# Mutating a helical minibinder against a Pedobacter ester cyclase

The target, an ester cyclase from Pedobacter (possibly one domain of it): MIKVLTKKNNMDNQVEKNKAICKVFFDELFNQKNIDAIDKFVDSSVTIQNPFPGQRSGADGYRDISQIYNLAFPDLKISFNNIIGDGDKVTCHFTLEGTHKDVFMNVPATGIKVKYDLVYILKFSNEKITGHWSLEDSLSVLQQIGAVSI

The starting binder, 73 residues long: MTEEERKRRERRRKARRLIREFRQLLRETDDPFIRKSARYLLKSVKEHPDREALLNVLNMQLAMLLEIHRAQQ

The site has three parts. Target loop 101–109 presents acidic Asp102, nonpolar Val103 and Pro108, and the amide of Asn106. A helical stretch contributes Asp64, Gln67, Ile68 and Leu71, and another loop runs from Phe52 to Arg56. The binder's second helix lies against loop 101–109, while its third helix reaches all three parts.

All structures and outcomes here are computed predictions, not laboratory measurements. Each mutant is made from, and compared with, the best design so far, called the incumbent. Mutations always refer to the binder.

## 1. Ser37Asp

Binder Ser37 sits against target Asn106, hydrogen bonding to its backbone and side chain. Aspartate is expected to hurt badly, and the mutant cannot be placed on the target with confidence. A larger, charged group probably cannot replace a small hydroxyl that can donate a hydrogen bond.

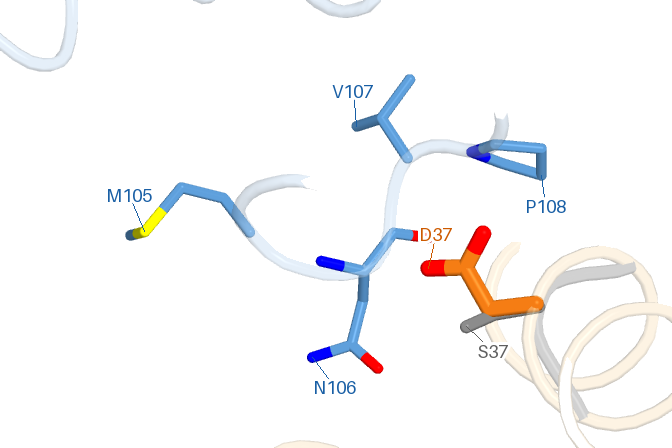
Ser37Asp overlaid on the incumbent's pose, with the old side chain gray, the new one orange and target residues Met105 to Pro108 blue. Dashes in these pictures mark polar contacts in a single prediction; the text follows the consensus of the predictions, so the two can differ.

## 2. Gln61Glu

Binder Gln61 touches target Val103 and Asn106 and hydrogen bonds to the latter's backbone. The mutation is expected to make little difference, so the incumbent stays. Glutamate adds hydrogen bonds to target Met105 and Asn106, but binder Ser37 loses its bond to the Asn106 side chain. The gains and losses may cancel.

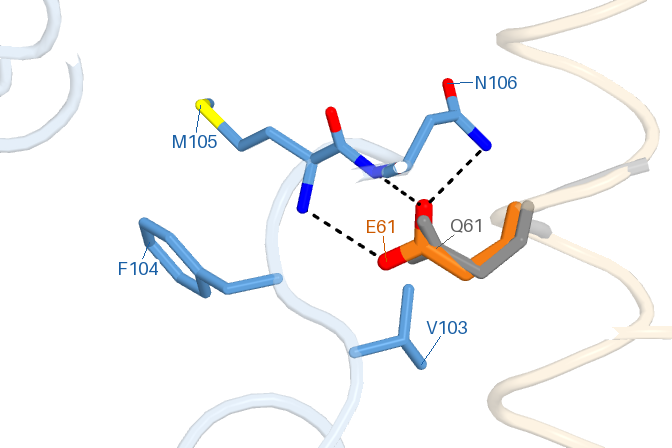
Gln61Glu beside target residues Val103 to Asn106.

## 3. Ala53Gly + Leu65Phe

Binder Ala53 rests on target Gln67, and binder Leu65 on target Asn106. Together the mutations are expected to hurt severely. No reliable arrangement of the complex emerges. Glycine may weaken the helix, or the aromatic ring may fit poorly; the two effects cannot be separated.

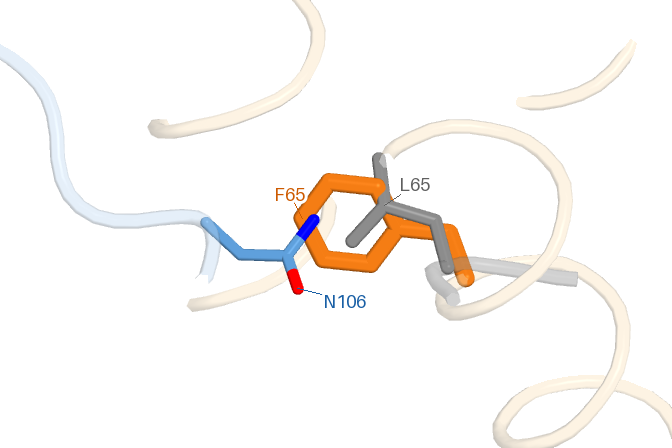
Leu65Phe next to target Asn106.

## 4. Leu54Arg + Gln61Glu

Binder Leu54 contacts target Leu71, while Gln61 meets target Val103 and Asn106. This pair is expected to help, and both mutations enter the incumbent. Arg54 trades the leucine contact for a salt bridge with target Asp102, and Glu61 forms the same hydrogen bonds as in mutant 2. Since Gln61Glu alone is neutral, the salt bridge is the likelier source of the gain, though the two may cooperate.

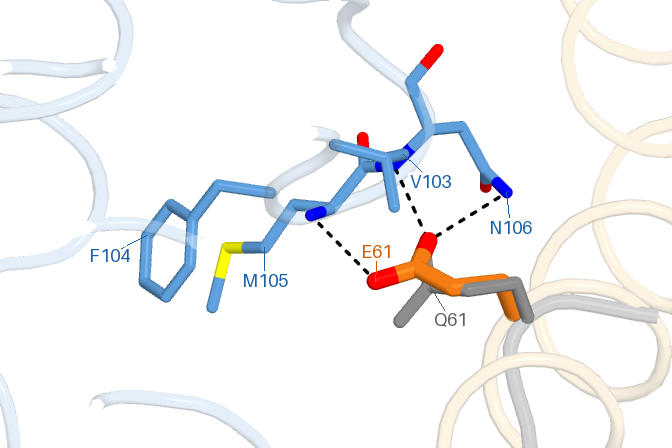
Gln61Glu in the double mutant, with target residues Val103 to Asn106.

## 5. Leu65Ala

Binder Leu65 lies against target Asn106. Trimming it to alanine is expected to hurt greatly, leaving no dependable placement of the binder. Alanine suits helices, so lost side-chain packing is a more plausible cause than a disrupted backbone.

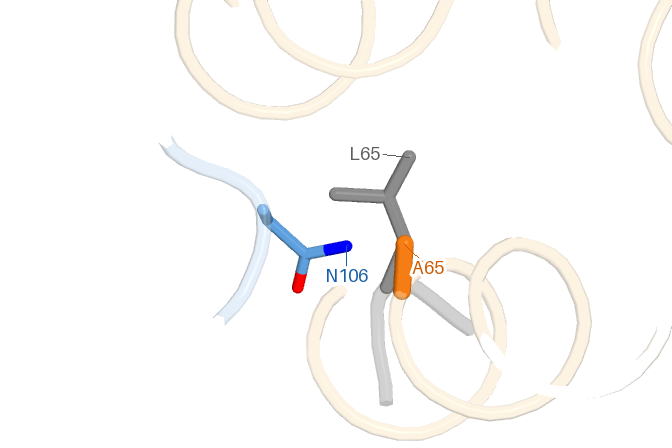
Leu65Ala overlaid on the incumbent's pose, near target Asn106.

## 6. Leu66Lys

Binder Leu66, on the third helix, has no consistent contact with the target. Lysine is expected to help substantially, and the incumbent now carries Arg54, Glu61 and Lys66. The lysine makes no steady contact either, although binder Lys36 now reaches target Pro108. These contacts hardly explain so large a gain. One possibility is that a charged residue suits an exposed position better than a greasy one.

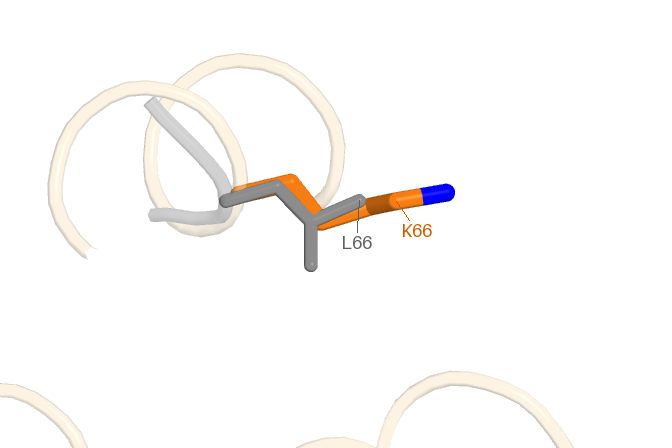
Leu66Lys, with no target residue near enough to draw.

## 7. Tyr40Val + Ala53Leu

Binder Tyr40 hydrogen bonds to target Asp102 and covers Val103 and Pro108; binder Ala53 touches target Gln67. The combination is expected to hurt sharply. Val40 retains only Pro108, Leu53 still meets Gln67, and binder Lys36 loses its contact. Removing tyrosine's reach and hydroxyl is a plausible cause, but Leu53 may contribute.

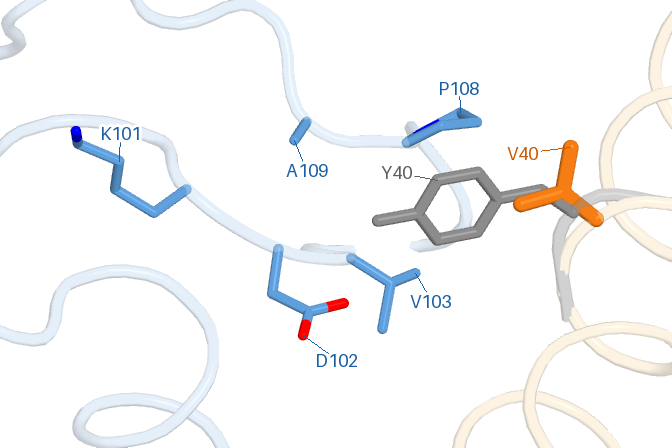
Tyr40Val with target Asp102, Val103 and Pro108.

## 8. Val57Tyr

Binder Val57 nestles among target Gln67, Ile68 and Leu71. Tyrosine is expected to hurt. It gives up Gln67 but reaches target Val103 and bonds to its backbone, while binder Phe33 gains target Val107. Despite these additions, the ring may be too bulky for the helices to sit well together.

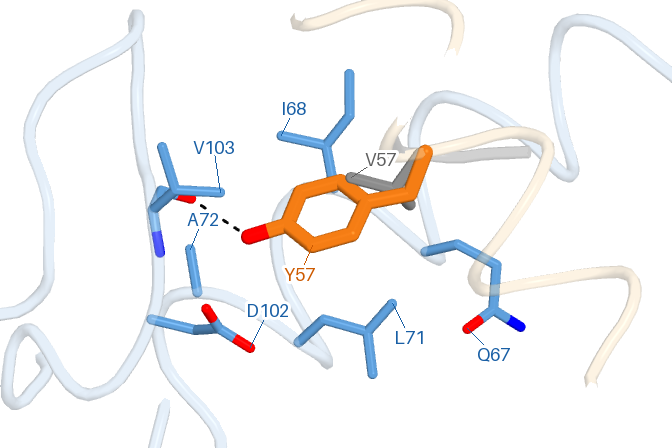
Val57Tyr among target Gln67, Ile68, Leu71 and Val103.

## 9. Phe33Arg + Glu61Asn

Binder Phe33 leans on target Asn106; Glu61 touches target Val103 and bonds to Met105 and Asn106. Changing both is expected to hurt. Arg33 finds no lasting partner, the shorter Asn61 keeps only Asn106, and binder Lys36 leaves target Pro108. Either mutation could loosen the modelled hold on this loop.

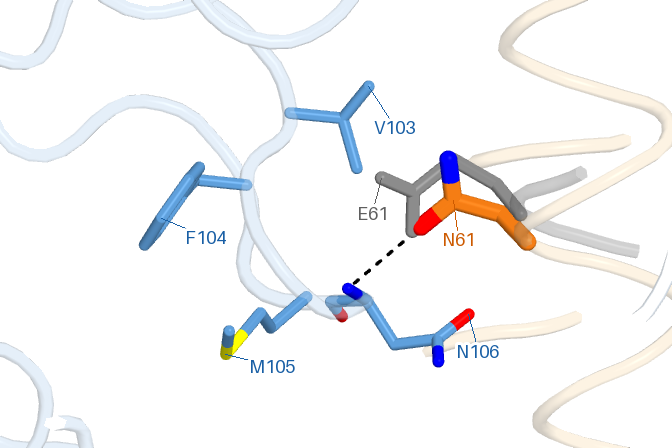
Glu61Asn facing target residues Val103 to Asn106.

## 10. Met60Tyr

Binder Met60 spans target Gly54, Gln55, Asp64 and Ile68. This substitution is expected to hurt. Tyr60 touches only target Phe52 and Ile68, and binder Met64 loses target Pro53, although binder Asn56 gains a hydrogen bond to target Gln67. Flexible methionine probably follows the surface between loop and helix better than a rigid ring.

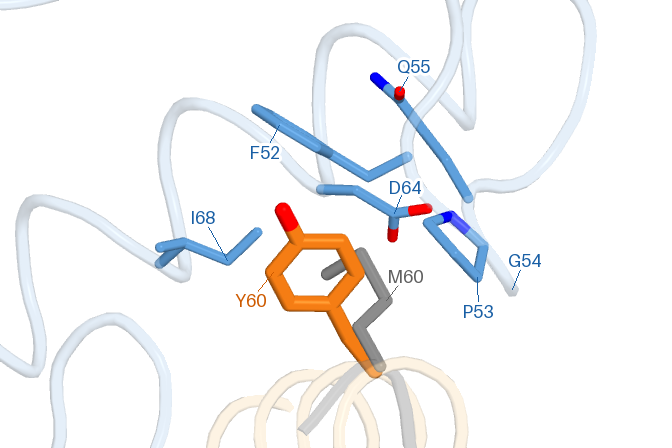
Met60Tyr with target Phe52 to Gln55, Asp64 and Ile68.

## 11. Asn56Asp

Binder Asn56 only grazes target Arg56, Asp64 and Gln67. Aspartate is expected to hurt considerably. It brushes Gln67 alone, and contacts shift elsewhere: binder Lys36 and Ser37 lose packing, while Arg54 and Glu61 gain some. Because size hardly changes, repulsion from target Asp64 is a reasonable guess, though such faint contacts cannot establish it.

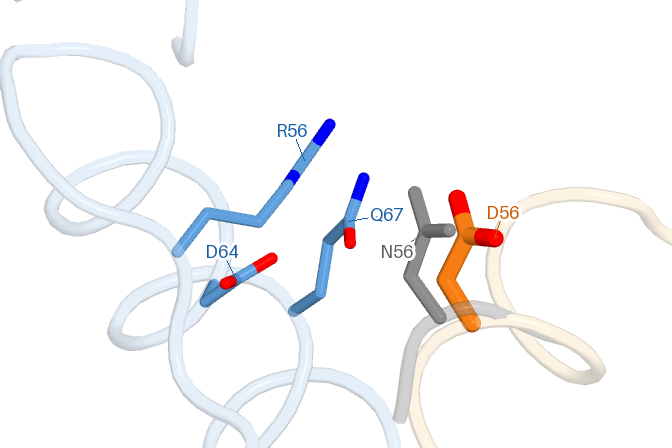
Asn56Asp near target Arg56, Asp64 and Gln67.

## 12. Ala63Met

Binder Ala63 touches target Pro53. Methionine is expected to be roughly neutral and is not carried forward. It keeps Pro53 and adds target Gly54, suggesting that this position has room for a longer side chain but little to gain from one.

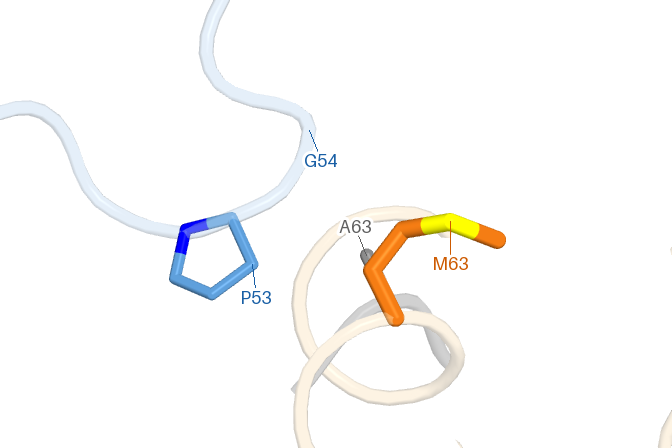
Ala63Met against target Pro53 and Gly54.

## 13. Ser37Tyr + Asn56Gln

Binder Ser37 touches target Asn106 and bonds to its backbone, while Asn56 skims target Arg56, Asp64 and Gln67. The pair is expected to hurt badly. Gln56 gains hydrogen bonds to target Gly54 and Asp64. Tyr37 reaches target Pro108 but loses the backbone bond, and binder Phe33 and Lys36 lose their contacts. Crowding at position 37 may outweigh any benefit at 56, though neither mutation is tested alone.

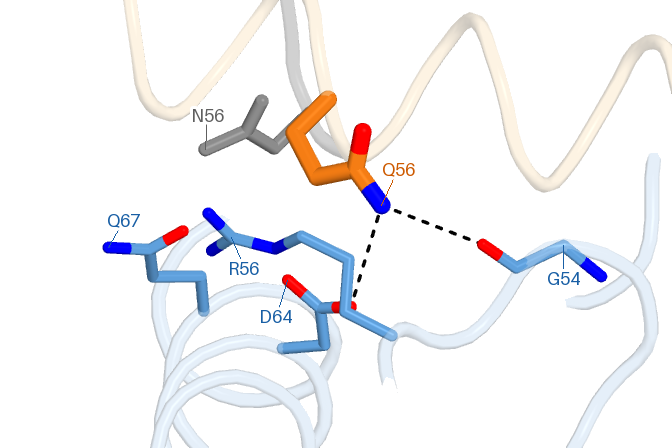
Asn56Gln with target Gly54, Arg56, Asp64 and Gln67.

## 14. Met60Phe + Met64Trp

Binder Met60 links target Gly54 and Gln55 to Asp64 and Ile68, and binder Met64 rests on target Pro53. Two aromatics here are expected to hurt greatly. Both rings meet target Phe52 and Pro53, and Trp64 adds target Met105. However, Phe60 keeps only Ile68 of its former partners, and binder Lys36 disengages. Poor shape matching by either ring could be responsible.

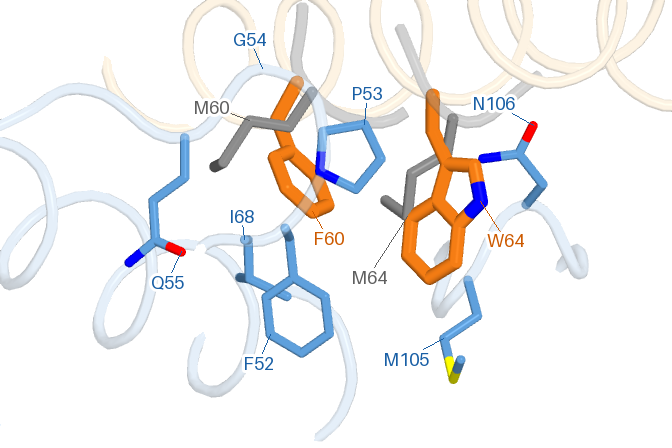
Met60Phe + Met64Trp with target Phe52, Pro53, Ile68 and Met105.

## 15. Glu61His + Lys66Leu

Binder Glu61 touches target Val103 and bonds to Met105 and Asn106, whereas Lys66 has no steady target partner. These mutations are expected to hurt severely. His61 retains the Met105 backbone bond but loses the bonds to Asn106, and Leu66 stays out of contact. Reversing the helpful Leu66Lys mutation could explain much of the drop, so histidine's share is uncertain.

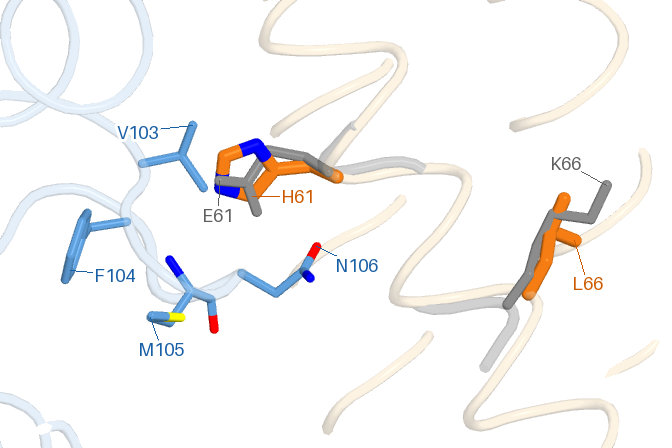
Glu61His + Lys66Leu with target residues Val103 to Asn106.

## 16. Arg54Pro + Glu61His

Binder Arg54 pairs with target Asp102, and Glu61 bonds to target Met105 and Asn106. Replacing both is expected to hurt heavily. The salt bridge disappears, and His61 no longer bonds to Asn106, though it packs more widely and binder Met60 gains target Phe52. Lost polar interactions and distortion of the helix by proline are both plausible causes.

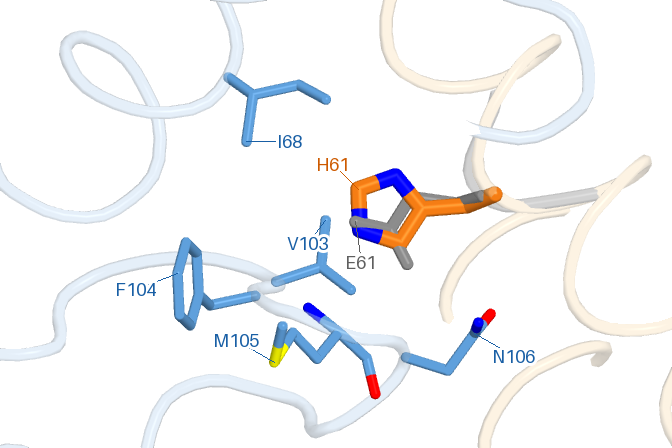
Glu61His with target Ile68 and Val103 to Asn106.

## The resulting design and what the target wants

The best design is mutant 6, carrying Leu54Arg + Gln61Glu + Leu66Lys. Its interface is confidently predicted and is expected to be far better than the starting one.

Its sequence: MTEEERKRRERRRKARRLIREFRQLLRETDDPFIRKSARYLLKSVKEHPDREARLNVLNMELAMLKEIHRAQQ

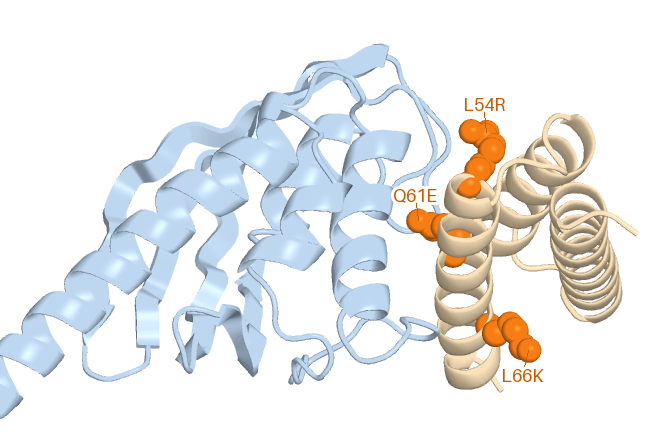
The whole final complex, with the target pale blue, the binder pale orange and the mutated side chains as orange spheres.

The predictions favor a binder that surrounds target Asn106 with a small hydroxyl at 37, leucine at 65, phenylalanine at 33, and glutamate or glutamine at 61. Nearby, they favor engaging target Asp102 through binder Arg54 and Tyr40, whose ring also covers target Val103 and Pro108. The evidence for positions 33, 40 and 54 comes only from double mutants.

Against the target's helix and its Pro53 loop, they favor nonaromatic hydrophobic side chains: compact valine at binder position 57 and flexible methionine at 60 and, less certainly, 64. Position 63 accepts alanine or methionine. Outside the contact surface, lysine is strongly preferred to leucine at 66.

The predictions disfavor aspartate at binder positions 37 and 56, aromatic rings at 57 and 60, and truncation at 65. Glycine or proline in the third helix is also suspect. At this site, extra contacts appear to matter less than side chains of suitable size and charge.